Student: The target is an ABM domain-containing protein: MMAAPAAITVVARWQALPGRTADVLVLAAALRRQSLAEPGCLGYEVFREVDDPATILLLERYRDPVAVEAHRASPHYRELLVERILPLLAQRQVELLRA

The starting nanobody, numbered sequentially like the target, is: QVQLVETGGGLVQPGGSLRLSCAASGFTGNTLLTGWARQVPGKGLEWVSYILESGTIIYQSSVKGRFTISRDNAKSTVYLQMNSLKPEDTAVYYCARLVLFPLSPYSESVINYWGQGTQVTVSS

Backbone model:
Amino acid sequence: MMAAPAAITVVARWQALPGRTADVLVLAAALRRQSLAEPGCLGYEVFREVDDPATILLLERYRDPVAVEAHRASPHYRELLVERILPLLAQRQVELLRA
Amino acid sequence: QVQLVETGGGLVQPGGSLRLSCAASGFTGNTLLTGWARQVPGKGLEWVSYILESGTIIYQSSVKGRFTISRDNAKSTVYLQMNSLKPEDTAVYYCARLVLFPLSPYSESVINYWGQGTQVTVSS
């Protein structure tokens, strides 16, 4: 038996600007739908922090580092994340974890 | 320490013009975008115009054709020329700068820095 390739898990924490969480979530839903269509995207989950409505956590899984690079180079990453979501955030933190 | 200092706000009649300036100092990270947002009464904070790292300029549809963003890199200053001002442009205008900090190959942080704001009031 061959071992499966190690997946890459991306954990992102977004803090939305005051009053902008709902707008960020609409855009995040669109970004999630397009990300799940990528051949290398294995999962894309978006969560709200239970006690802080401005805090959003993302759990993304990709087949390998090349798939992460393809995600970051995609039109939907540029058009939704870079151009529309990031301006609505106070902060963003991203960690990449290997399986 | 980082600073963003806005100037140029004030009271102006409908149809008038103002030019806002934002002087930046102390920044060491990679700037992803810089520009202007506003706090309109009864609404959340909304972007007016910004310049992306690529040089691409984005305008909110309600100000396109009336407002012009520009920058002078030698002075680390961003400008917003506001023409044909309307009462609905009344807001506190904030200079903002999104900065990327590449902490490691596996970690990064983005922080949105804001100035103190300058009031623009468009009224007869």

Tutor: Each variant's structure and change in binding are predicted, not measured.

Student: In the first round, is L98->W + E108->S expected to bind less well than the starting design?

Tutor: Yes, far weaker binding is expected. In the binder's CDR3 loop, L98 rests against target L86, while E108 forms a salt bridge with target R92 and a backbone hydrogen bond with target V94. The variant cannot be placed reliably on the target. Tryptophan may be too bulky, but either mutation could be responsible.

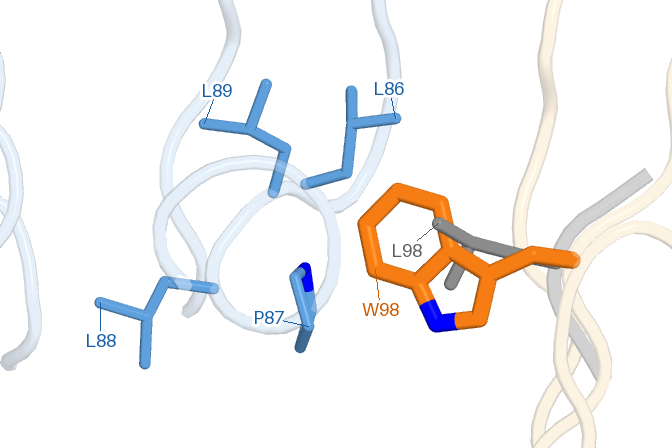
L98->W is overlaid on the earlier pose near target L86 and L89, with the old side chain gray, the new one orange and target residues blue. Dashes in these pictures mark polar contacts in a single prediction; the text counts only contacts that most of the models share.

Student: What's the likely effect of E108->R + N112->F?

Tutor: Likely a large loss in binding, with no dependable pose. Binder N112 originally hydrogen-bonds to the backbone of target L89 and A90. Phenylalanine may crowd that spot, and arginine at 108 would bring a positive charge near target R92, though the two effects can't be separated.

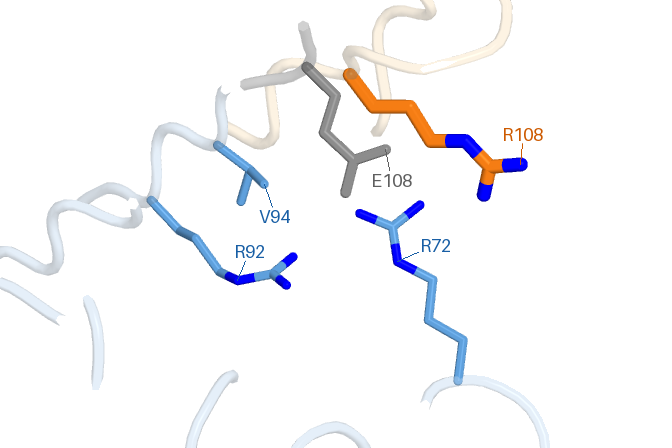
E108->R is overlaid on the earlier pose beside target R72, R92 and V94.

Student: Is complex formation favoured or disfavoured by E108->Y?

Tutor: Favoured, the prediction says, and this becomes the working design. Tyrosine gives up the salt bridge to target R92 but keeps the backbone bond and packing with target V94. The charge therefore seems dispensable. The ring may cover this surface better, although no new contact accounts for the gain.

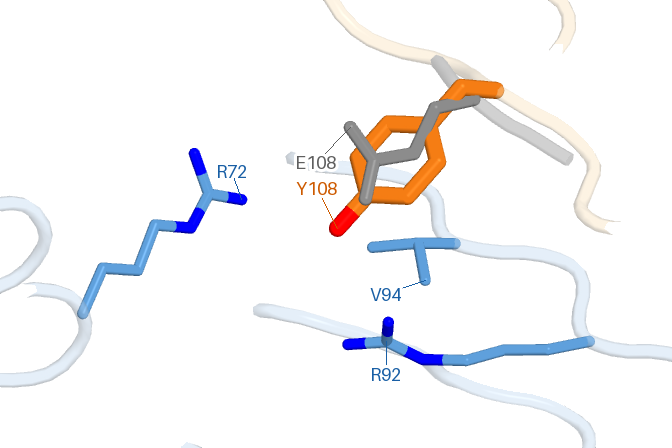
E108->Y is shown with target R72, R92 and V94.

Student: Is weaker binding predicted for V110->I?

Tutor: Yes, weaker binding is predicted, so valine stays. Both residues lie against target R92 and pair with its backbone. The contacts don't explain the loss; perhaps the extra hydrophobic bulk fits poorly where the two backbones meet.

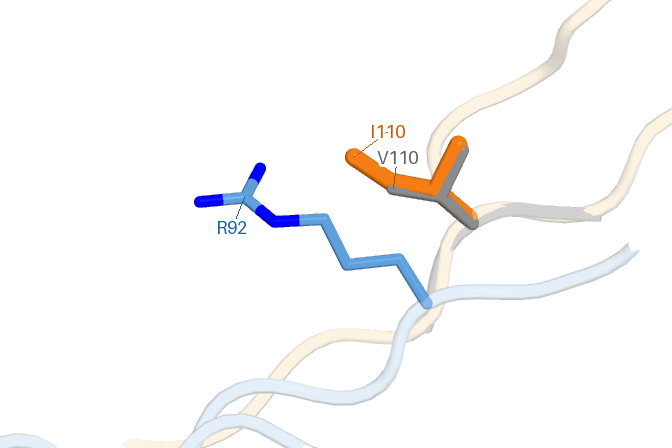
V110->I is shown beside target R92.

Student: What is L98->E likely to do?

Tutor: It likely weakens binding sharply. Leucine's contact with target L86 gives way to a complex with no reliable arrangement. Burying a carboxylate against that hydrophobic side chain would presumably cost it its water without supplying a partner charge.

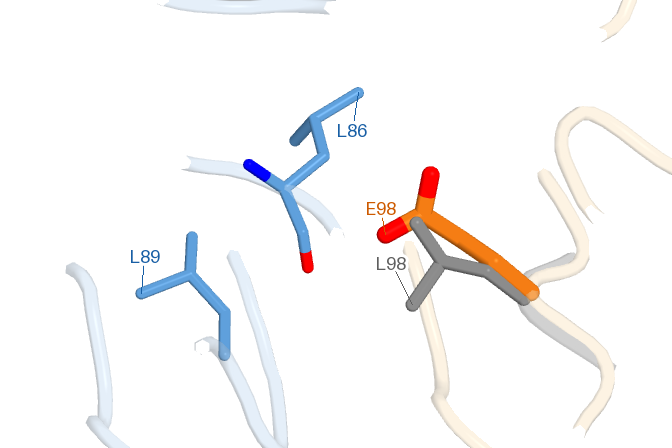
L98->E is overlaid on the earlier pose near target L86 and L89.

Student: Does L33->Y + I58->N favour or disfavour the complex?

Tutor: It is predicted to disfavour it strongly. Binder L33, in CDR1, sits against target P87, while I58, in CDR2, only grazes target E83. Afterwards the binder's placement is uncertain. A tyrosine too large for the space by the proline is plausible, but asparagine may contribute.

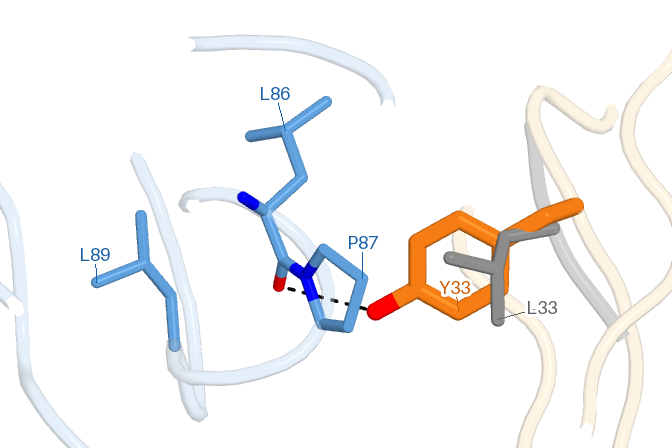
L33->Y is shown with target L86, P87 and L89.

Student: Is T56->K expected to bind less well than the working design?

Tutor: No, better binding is expected, and K56 is carried forward. Threonine at this CDR2 position makes no lasting contact with the target. Lysine reaches target E83, lying along it and forming a salt bridge, so its length and positive charge probably explain the gain.

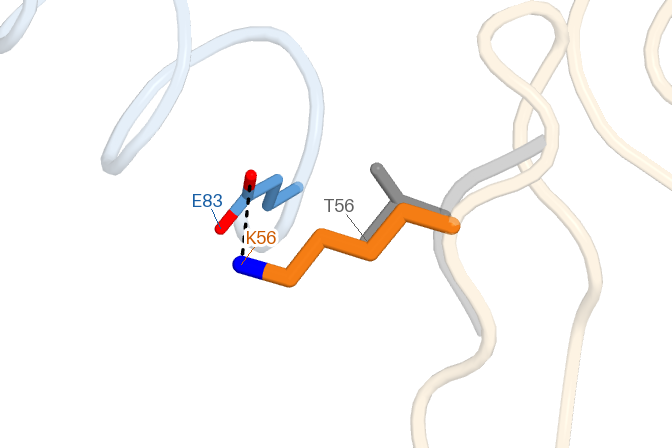
T56->K is shown beside target E83.

Student: What's the likely result of L98->I + N112->A?

Tutor: Likely a gain in binding, so both join Y108 and K56 in the working design. Isoleucine preserves the contact with target L86, which binder L32 now touches too. Alanine drops the hydrogen bond to target L89 but retains the packing and backbone bond with target A90. The pair may let the loops settle more snugly, though neither earns the credit alone.

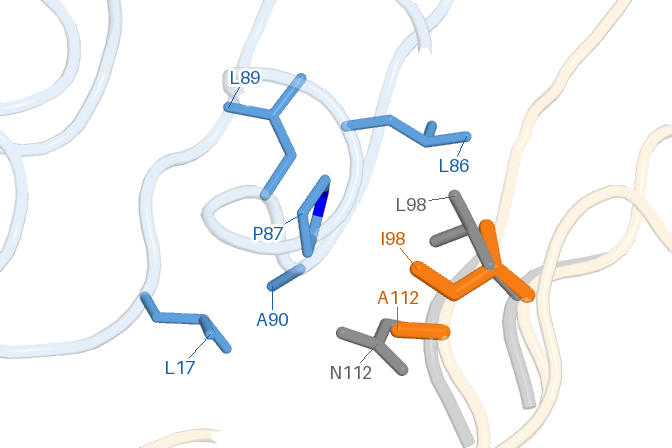
L98->I + N112->A is shown with target L17, L86, P87, L89 and A90.

Student: Is association favoured or disfavoured by Y108->V + S109->D?

Tutor: Disfavoured, by prediction. Valine keeps the contacts with target V94 but loses a backbone hydrogen bond to target Q93. Binder S109 also bonds to that glutamine, whereas aspartate turns to target Q91. Elsewhere, binder Y106 stops packing against target R98, and binder L45 gains a backbone bond to target R20. I would infer that CDR3 lies less well along the target's strand.

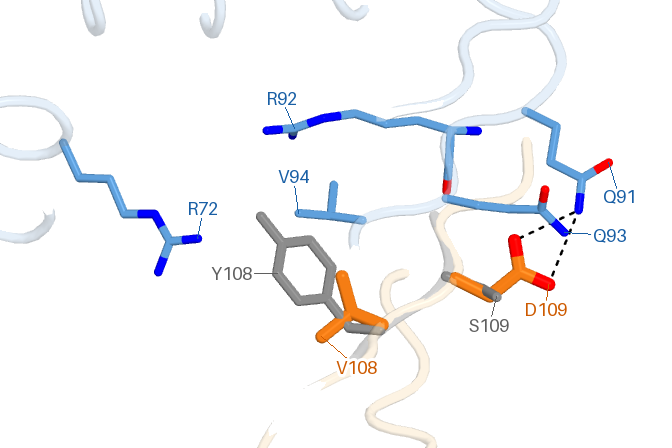
Y108->V + S109->D is shown with target Q91, R92, Q93 and V94.

Student: Is poorer binding expected with L32->F + Y108->N?

Tutor: Yes, much poorer binding is expected, and no trustworthy pose emerges. In the working design, L32 touches target L86, and Y108 engages target Q93 and V94. Phenylalanine could overfill the first site, or asparagine could offer too little surface at the second.

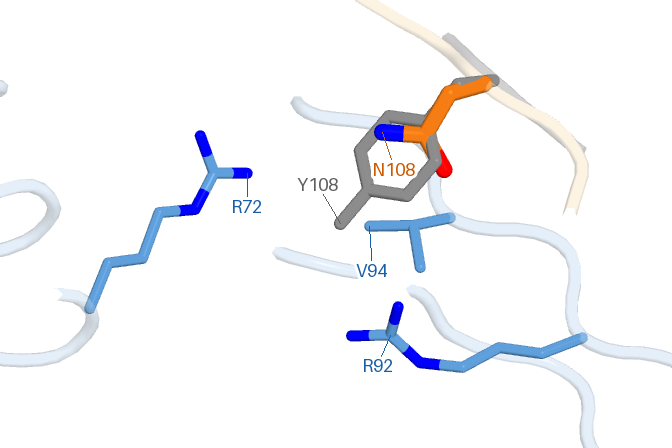
Y108->N is shown with target R72, R92 and V94.

Student: What effect is likely from I58->N + S107->H?

Tutor: A predicted loss in binding. Binder I58 rests on target E83 in the working design, and asparagine lets that contact go. Histidine keeps serine's contact with target E95 and adds a hydrogen bond to target Q93, but binder Y106 loses its packing against target R98. The added bond apparently doesn't repay the lost packing.

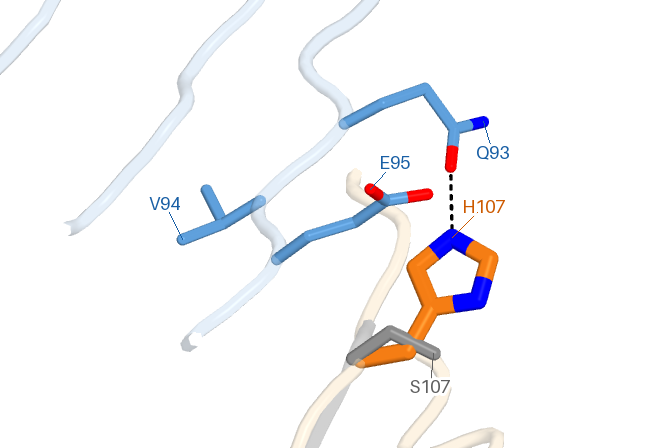
S107->H is shown with target Q93, V94 and E95.

Student: Is the complex favoured or disfavoured by Y106->F + V110->L?

Tutor: Strongly disfavoured, in the prediction. Lacking the hydroxyl, F106 loses the hydrogen bond to target R98, though it still lies against it and pairs with the backbone of target L96. L110 keeps its contacts with target R92 and reaches target L86, which binder L32 no longer touches. Binder L45 gains its bond to target R20. The missing hydroxyl, crowding by leucine, or both could be at fault.

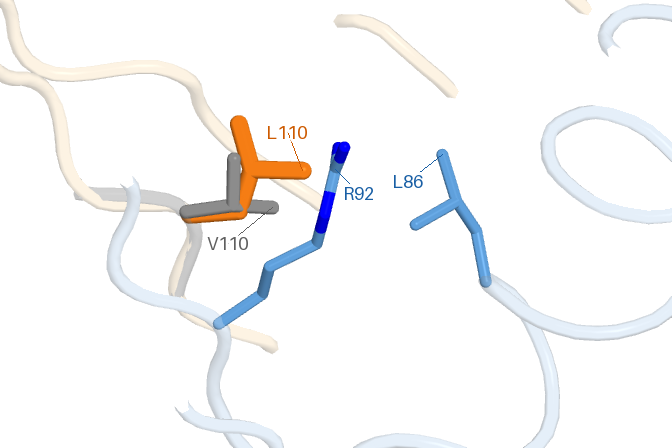
V110->L is shown with target L86 and R92.

Student: Is L103->Q + V110->E expected to weaken binding?

Tutor: No, comparable binding is expected, and the working design stays. Binder L103 only brushes target Q93, and glutamine finds no regular partner. E110 keeps valine's contacts, touches target L86 and adds a salt bridge to target R92. Binder L45 again bonds to target R20, while binder Y106 loses its packing on target R98. The charge pair may offset the cost of a longer side chain.

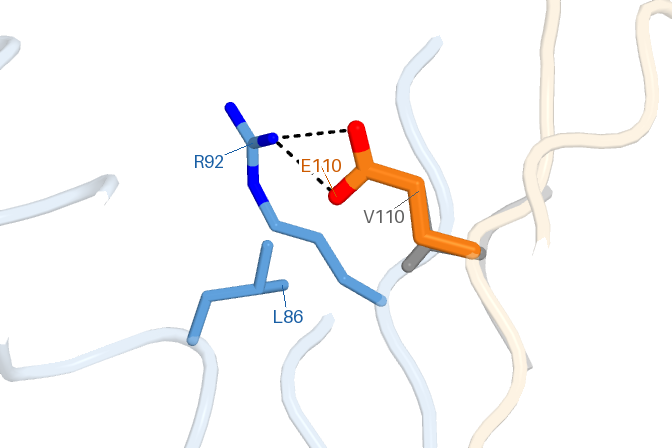
V110->E is shown with target L86 and R92.

Student: What's the likely effect of I98->L + V110->I?

Tutor: Likely a loss in binding. Position 98 still meets target L86, and 110 still meets target R92. Binder L32 leaves target L86, and binder L45 bonds to target R20. Since V110->I is unfavourable alone, this round can't tell us whether leucine or isoleucine is preferable at 98.

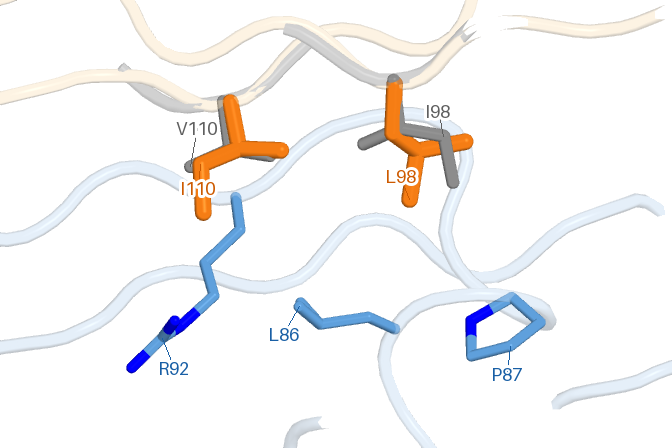
I98->L + V110->I is shown with target L86, P87 and R92.

Student: Does V110->W favour or disfavour complex formation?

Tutor: It is computed to disfavour it heavily. Valine fits against target R92 with their backbones paired, whereas the tryptophan variant has no convincing placement. As with isoleucine, added hydrophobic bulk seems unwelcome, and a rigid indole adds much more.

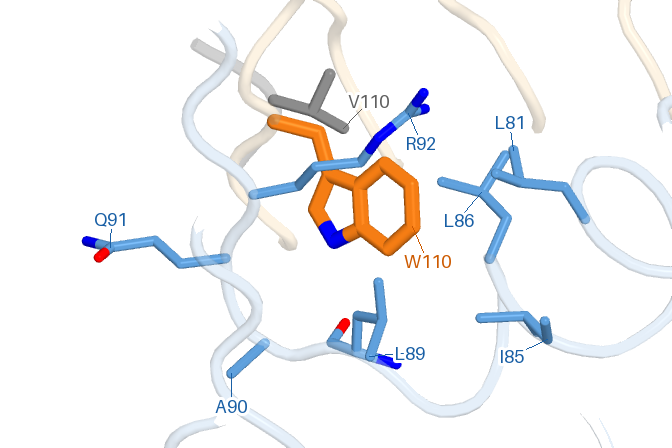
V110->W is overlaid on the earlier pose among target I85, L86, L89 and R92.

Student: Is Y50->K + S107->N predicted to bind less well than the working design?

Tutor: Yes, far weaker binding is predicted. Yet K50, like the CDR2 tyrosine it replaces, bonds to the backbone of target E83 and touches target P87, and N107 still meets target E95. Binder L32 loses target L86, while binder L45 gains target R20. These shifts hardly explain so large a drop, though a flat ring may suit proline better than a flexible, charged chain.

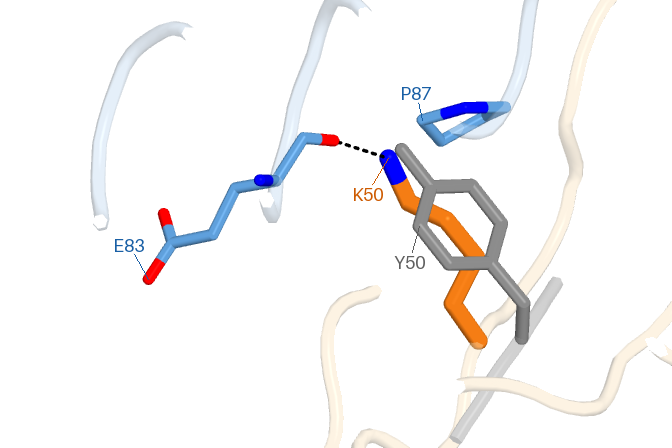
Y50->K is shown with target E83 and P87.

Student: Which design comes out best overall?

Tutor: The one carrying T56->K + L98->I + E108->Y + N112->A. It is predicted to bind far better than the start, with a confidently modelled interface: QVQLVETGGGLVQPGGSLRLSCAASGFTGNTLLTGWARQVPGKGLEWVSYILESGKIIYQSSVKGRFTISRDNAKSTVYLQMNSLKPEDTAVYYCARIVLFPLSPYSYSVIAYWGQGTQVTVSS

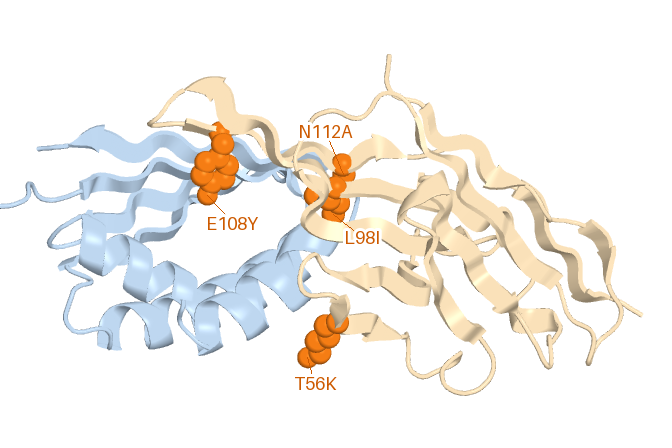
The whole complex shows the target in pale blue and the binder in pale orange, with binder K56, I98, Y108 and A112 as orange spheres.

Student: So what does this target want from a binder?

Tutor: The predictions favour a CDR3 that follows the target's strand, with binder positions 106, 108, 110 and 112 bonding backbone to backbone with target L96, V94, R92 and A90. Side chains still matter there: tyrosine beats glutamate at 108, and compact valine suits 110. On the evidence of paired mutations only, glutamate is tolerated at 110, alanine works at 112, and tyrosine is worth keeping at 106, beside target R98.

Around target L86 and P87, the preferred design places aliphatic residues at binder 32, 33 and 98, and aromatic ones at 47 and 50. Target E83 is best met by lysine at 56, with binder L52 and I58 packed alongside.

The predictions argue against a negative charge at 98 and larger hydrophobic residues at 110, and less certainly against aromatic rings at 32, 33 or 98. An extra hydrogen bond is no assurance of progress, since several variants gain one and still fare worse.